# Designing a minibinder for an ArnR1-like winged helix-turn-helix protein

The target is an ArnR1-like winged helix-turn-helix domain-containing protein from Aeropyrum.

Target sequence: MLEVARRSRVEIIIDVLEALQDEGPMTPTRLATVANMPYDRLQTVLEPLVAKGLVRVRDMGRSKQVEITREGVRALHDLKRVRRLLSDLGFA

Starting binder: NEIEEFKRKIEELKRAVSRLEEYFNGDEEEEEEEEEEEEEESYDAFLRDLREYLESALRRAYRRLAELEAAAQ

Folding the sequences together gives this model.
Amino acid sequence: MLEVARRSRVEIIIDVLEALQDEGPMTPTRLATVANMPYDRLQTVLEPLVAKGLVRVRDMGRSKQVEITREGVRALHDLKRVRRLLSDLGFA
Amino acid sequence: NEIEEFKRKIEELKRAVSRLEEYFNGDEEEEEEEEEEEEEESYDAFLRDLREYLESALRRAYRRLAELEAAAQ
Repeated sequence: MLEVARRSRVEIIIDVLEALQDEGPMTPTRLATVANMPYDRLQTVLEPLVAKGLVRVRDMGRSKQVEITREGVRALHDLKRVRRLLSDLGFA
Repeated sequence: NEIEEFKRKIEELKRAVSRLEEYFNGDEEEEEEEEEEEEEESYDAFLRDLREYLESALRRAYRRLAELEAAAQ
């Protein structure tokens, strides 16, 4: 509702990782929808997350499945903590 | 008191940011790579912007703390 269209990079990563944690593995197309961003934007976000081992892409032949890794779950927890602390300190 | 609580939250934020940097900088040393600039810029640009955002937030938090402390004197 309020600032959905202008999320910080912390919020963007949280939305991607949280979608994967809550709903399990999914295609990049569905993930873009759940995380409320265009497909091209999602690919830009996914590349570094895959490179750093926070998510994994599995090739299922006719489709690809994105899933969160154990390291990604830890990063998600710390991202949420940062978001909360920024909010508590009066920053968004 | 509000100033002391603000200080504690800043310290928590600093530690949380440090943990986040471990995930995104990985096990590799930050200064040991000087590879192809194009490849590094391809996906490290997003991570660099994330790091700059977090560092900027910390600087603003410390500035706000200094203002609060000055006002209390």

Every structure and outcome here is computed, and none rests on a binding measurement.

## The binder's first and third helices

Q: What does replacing the binder's A with I at position 57 do?

A: It is predicted to improve binding. Alanine only grazes target L86, while isoleucine rests against both L86 and F91, probably filling hydrophobic space. The replacement is kept.

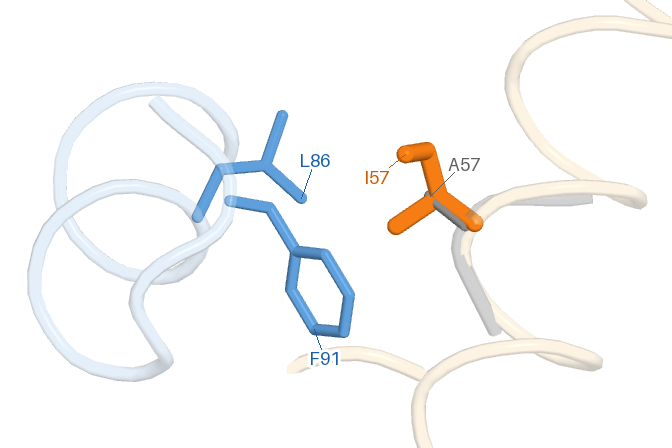
A to I at position 57 beside target L86 and F91, with the old side chain gray, the new one orange and target residues blue. Each close-up shows one of several predicted models, with close polar atoms joined by dashes; the description keeps to bonds found in a majority of the models.

Q: How does a candidate fare with Y to V at position 23, E to G at 39, Y to R at 43 and R to A at 60?

A: It scores above the best design so far, and all four carry forward. Binder V23 keeps target L54 but gives up tyrosine's other contacts, including hydrogen bonds to R74 and D78. Binder R43 still meets target E47 and P48, A60 still meets F91, and G39 sits in a loop without steady contact. These contacts do not explain the gain.

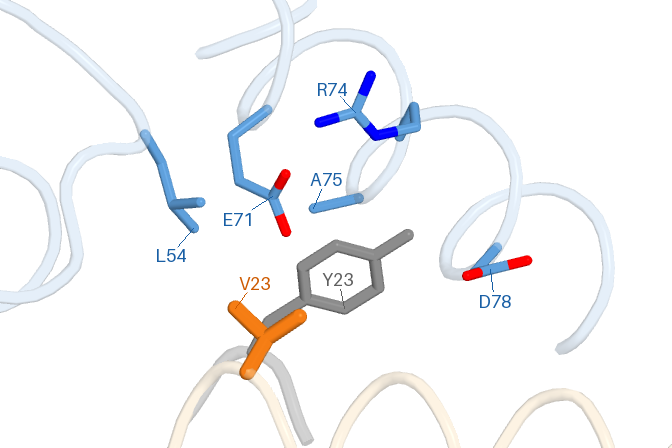
Y to V at position 23, with target L54, E71, R74, A75 and D78.

Q: What follows from F to M at position 46, L to V at 50 and Y to E at 53?

A: The score is about level, so none is kept. Binder M46 loses target I12, and V50 makes only glancing contact. Binder E53 adds hydrogen bonds to target S8 and the backbone of R9 and V10, so gains and losses may cancel.

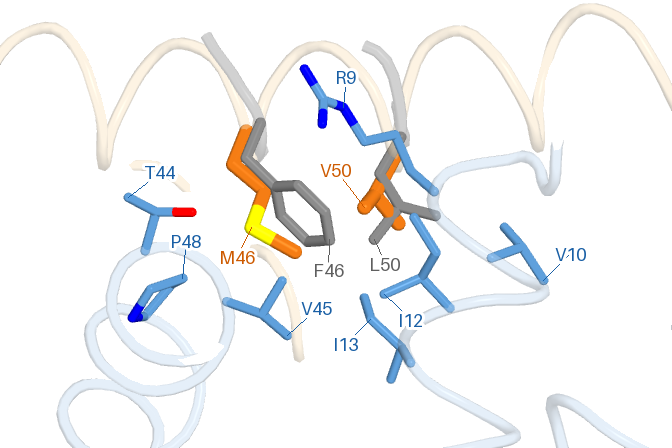
F to M at position 46 and L to V at 50, with target R9, V10, I12, I13, V45 and P48.

Q: What about L to D at position 47?

A: This is predicted to destabilize the complex greatly. Aspartate forms a salt bridge with target K52, but leucine's packing against P48 disappears, and binder F46 loses target V45. The charge pair seems a poor trade for nonpolar contact.

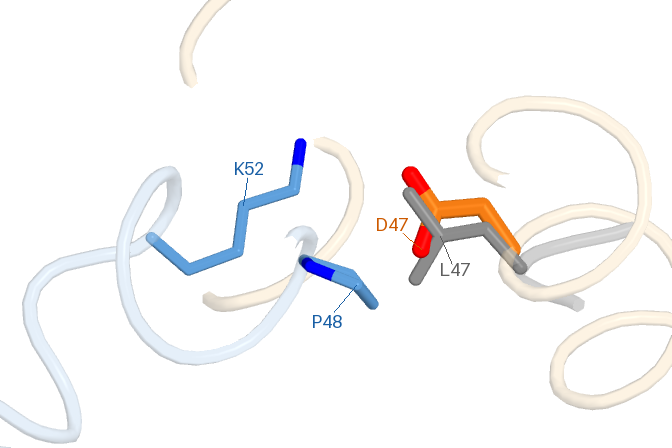
L to D at position 47, with target P48 and K52.

Q: Does R to K at position 64 matter?

A: Predicted binding hardly changes, and arginine stays. It only brushes target L89 and F91, so little is lost when lysine makes no steady contact.

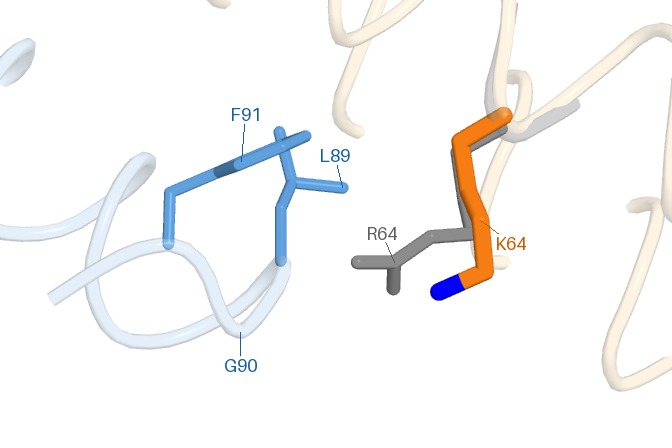
R to K at position 64, with target L89, G90 and F91.

Q: How do K to H at position 9, E to D at 12, R to M at 19 and L to M at 54 fare together?

A: They score far below the best design so far. Binder K9 and R19 had formed salt bridges with target D88 and D78, E12 lay against R81 and L85, and binder L54 grazed target V10. The candidate cannot be placed reliably on the target, so its contacts and the cause are unknown.

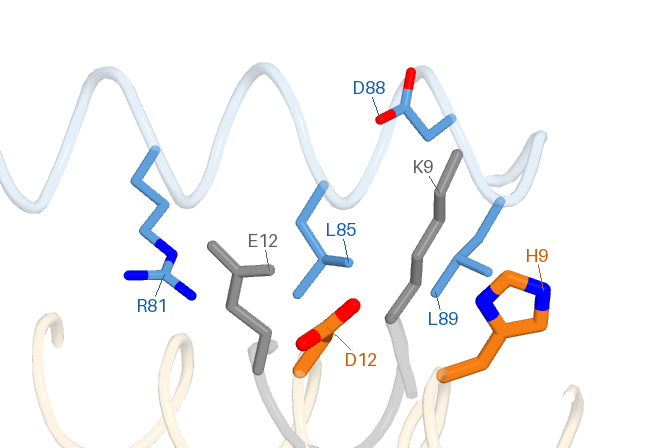
K to H at position 9 and E to D at 12, with target R81, L85, D88 and L89.

## Around target residues 8 to 13 and 78 to 91

Q: What comes of A to T at position 16, E to D at 37 and Y to E at 53?

A: The candidate is superior by the score, and all three are kept. Binder T16 extends alanine's contact with target R81 to D78 and V82. Binder E53 retains tyrosine's packing on target S8 and V10 and adds hydrogen bonds to S8 and the R9 backbone, where exposed donors suit a carboxylate. Binder D37 makes no steady contact. Either interface replacement could contribute.

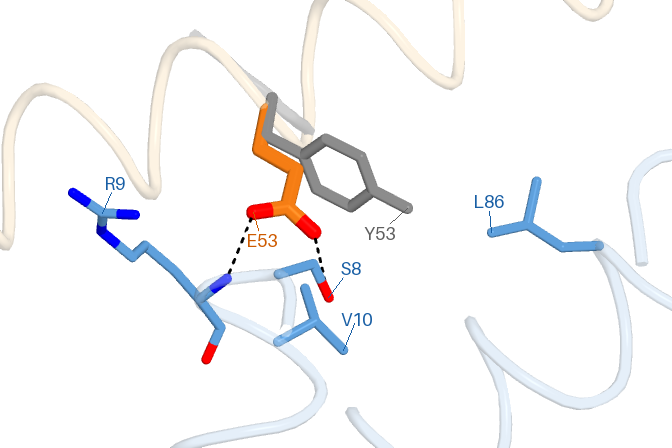
Y to E at position 53, with target S8, R9, V10 and L86.

Q: What does F to M at position 46 do alone?

A: It leaves predicted stability about the same, and phenylalanine stays. Methionine keeps target R9, I13 and V45 and trades I12 for P48, suggesting that a flexible hydrophobic chain can stand in for the ring.

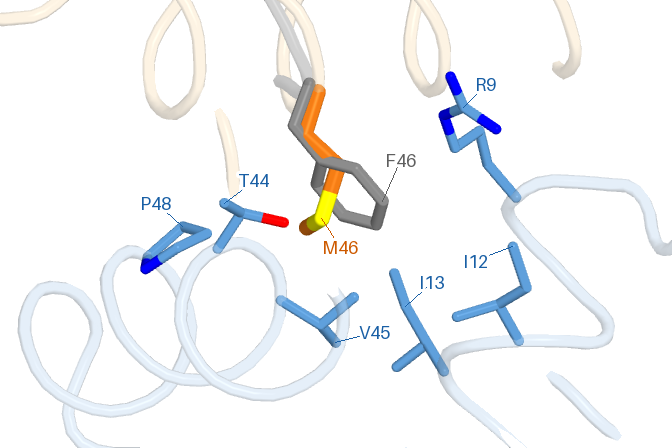
F to M at position 46, with target R9, I12, I13, V45 and P48.

Q: What happens with F to Y at position 6, E to A at 12, L to R at 50 and R to D at 64?

A: The set is predicted to impair binding severely. Binder L50 had nestled against target R9, V10 and I13; arginine scarcely reaches the surface and brings a like charge toward R9. Binder A12 loses the salt bridge to target R81, D64 loosens from F91, and Y6 keeps L89. Position 50 is a plausible but unproven cause.

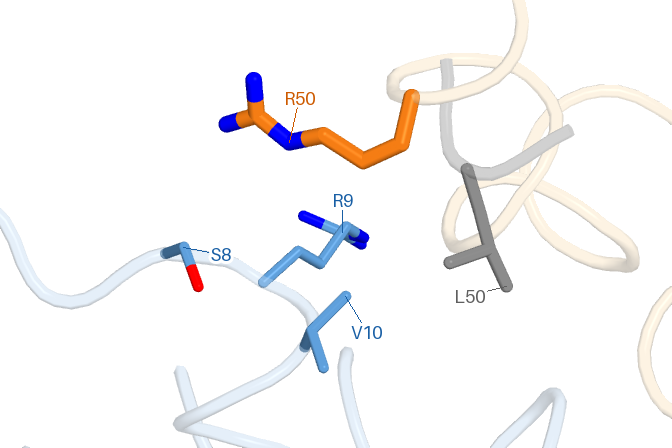
L to R at position 50, with target S8, R9 and V10 and the old binder laid onto the new pose.

Q: And V to M at position 17, F to M at 46 and A to V at 61?

A: They score on a par with the best design so far, which stands. Binder M17 firms up contact with target V82, and V61 with L89 and F91. However, M46 loses target R9 and I12 while gaining P48, perhaps offsetting that extra packing.

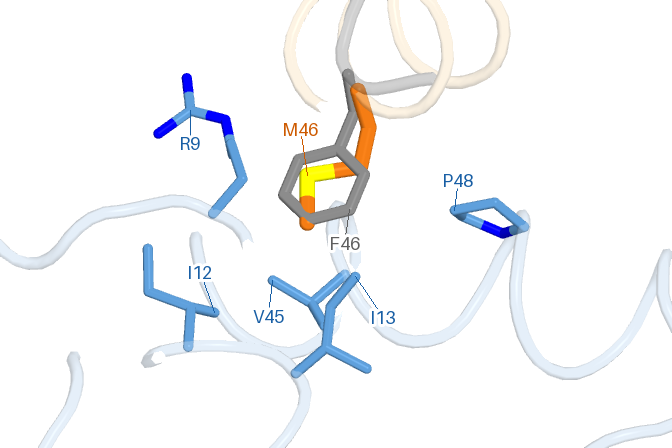
F to M at position 46, with target R9, I12, I13, V45 and P48.

Q: Where do E to I at position 12, F to W at 46 and D to V at 49 lead?

A: Predicted binding is much the same, and none is adopted. Binder I12 and V49 give up salt bridges to target R81 and R9, and binder K9 loses its bridge to D88. Binder W46 keeps most of the old packing and adds a backbone hydrogen bond with target R9, while R43 pairs with target E47. The lost bridges appear replaceable.

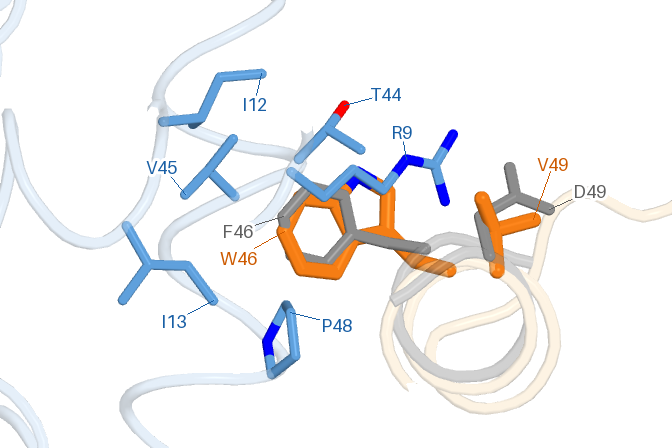
F to W at position 46 and D to V at 49, with target R9, I12, I13, V45 and P48.

Q: What is the effect of L to F at position 13, L to I at 47, L to T at 54 and A to F at 60?

A: The candidate is far inferior by the score. Binder F13 adds target L89 and F60 keeps F91, but I47 loses P48 and T54 loses a faint contact with V10. Binder F24 and F46 also shed hydrophobic contacts. The loss at P48 echoes the aspartate result, though it is not isolated here.

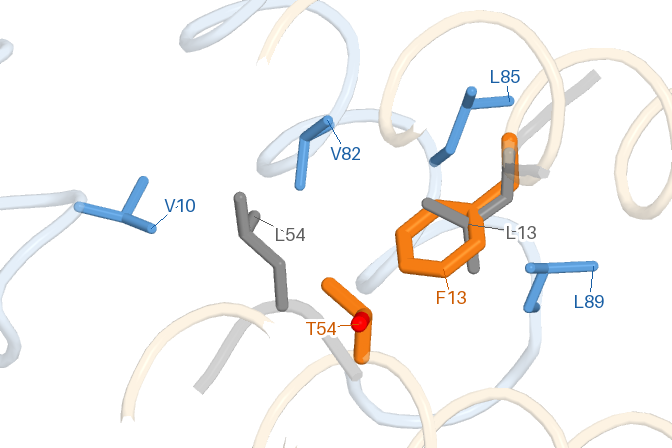
L to F at position 13 and L to T at 54, with target V10, V82, L85 and L89.

## Along the binder's three helices

Q: How does S to L at position 42 fare?

A: The score barely moves, so serine remains. It only skims target T44, and leucine finds no lasting partner.

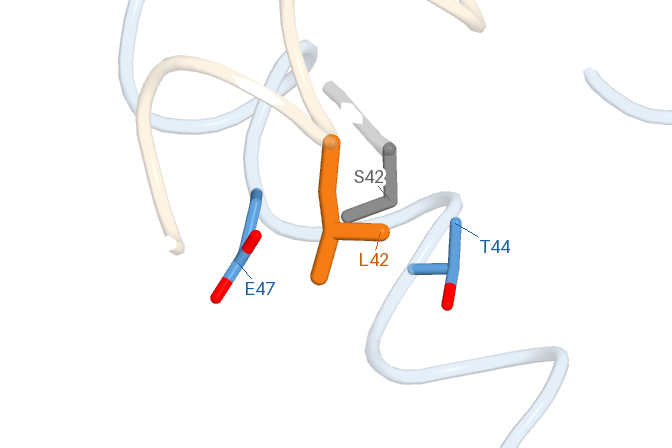
S to L at position 42, with target T44 and E47.

Q: What about K to W at position 9?

A: Tryptophan is predicted to destabilize the complex sharply. It touches target D88 and L89 but loses lysine's packing on L85 and salt bridge to D88. Binder I10 and R64 also lose target L89 and F91. Since an earlier candidate tolerated losing that bridge, disturbed packing probably matters too.

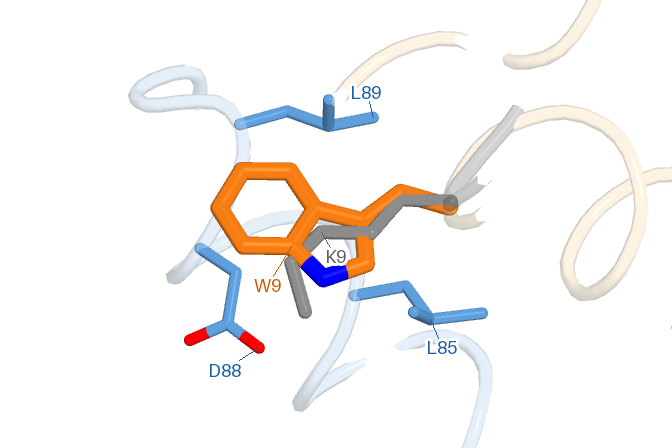
K to W at position 9, with target L85, D88 and L89.

Q: Does E to A at position 29 change anything?

A: Predicted binding is essentially unaffected, and glutamate stays. Neither side chain, on the binder's second helix, steadily touches the target.

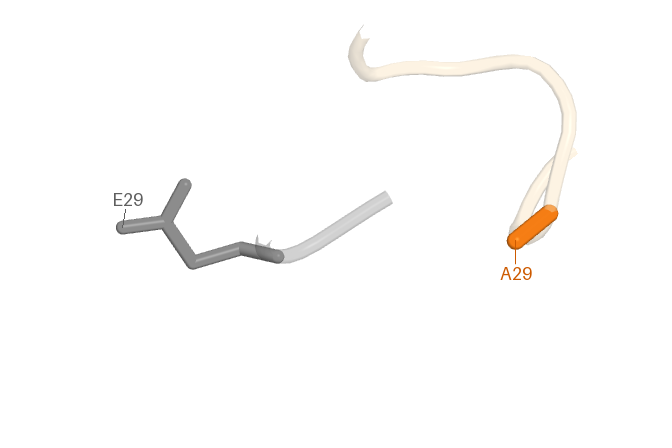
E to A at position 29, with the old binder laid onto the new pose and no target residue close enough to draw.

Q: What results from E to M at position 30, L to N at 47, A to K at 61 and R to L at 64?

A: This combination scores far below the best design so far. Binder K61 and L64 both lie against target F91, and M30 has no steady partner. Binder N47 only grazes target P48 and K52, so weakened packing at P48 is again a suspect.

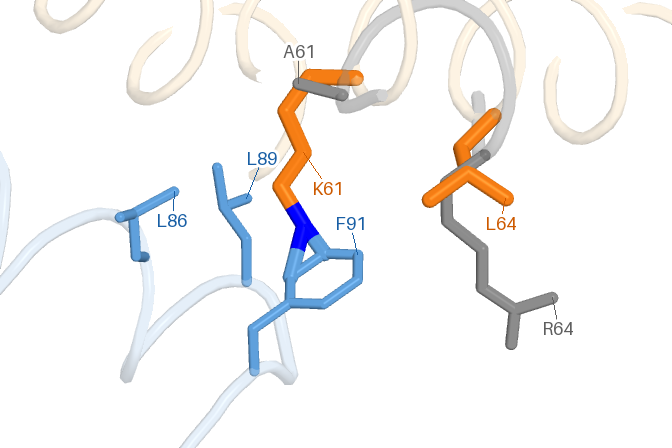
A to K at position 61 and R to L at 64, with target L86, L89 and F91.

Q: How do F to K at position 6, T to D at 16 and R to L at 19 perform?

A: Together they are predicted to impair binding greatly. Binder D16 gains a salt bridge to target R81 but loses V82 and sits near the like-charged D78. Binder L19 forfeits arginine's bridge to D78, while K6 still touches L89. Poorer charge matching around target D78 may be responsible.

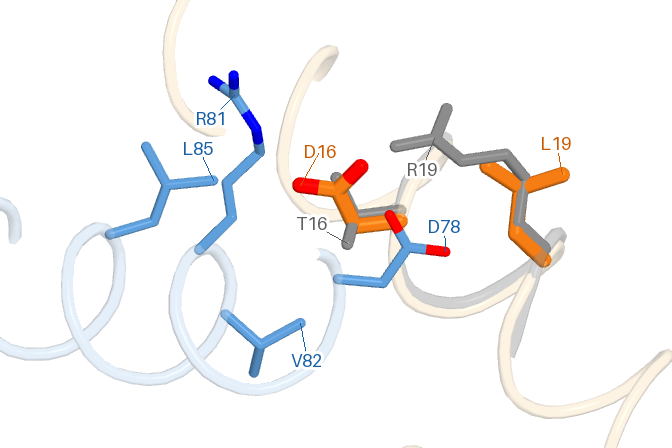
T to D at position 16 and R to L at 19, with target D78, R81, V82 and L85.

## What this target wants

The best design overall carries T16, V23, D37, G39, R43, E53, I57 and A60, and scores far above the starting binder.

Final binder: NEIEEFKRKIEELKRTVSRLEEVFNGDEEEEEEEEEDEGEESRDAFLRDLREELESILRAAYRRLAELEAAAQ

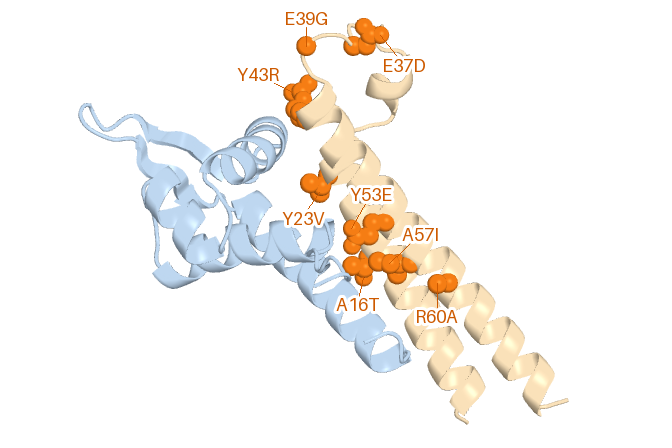
The whole final complex, with the target pale blue, the binder pale orange and the side chains that differ from the start as orange spheres.

The predictions favor hydrophobic packing from the binder's first and third helices. The clearest single preferences are isoleucine over alanine at 57, against target L86; leucine at 47, against P48; and lysine at 9, lying along L85 and L89 and pairing with D88. Binder position 46 suits a large hydrophobic side chain against target I13 and V45, with F, M and W all tolerated.

Evidence from combined replacements is less certain. It favors a nonpolar residue at binder position 50, glutamate at 53 to hydrogen-bond with target S8 and the R9 backbone, threonine at 16 against V82, and arginine at 19 opposite D78.

The predictions argue against aspartate at binder position 47 and tryptophan at 9, and more tentatively against other replacements at 47, arginine at 50 and aspartate at 16. A new salt bridge does not appear to repay lost hydrophobic packing.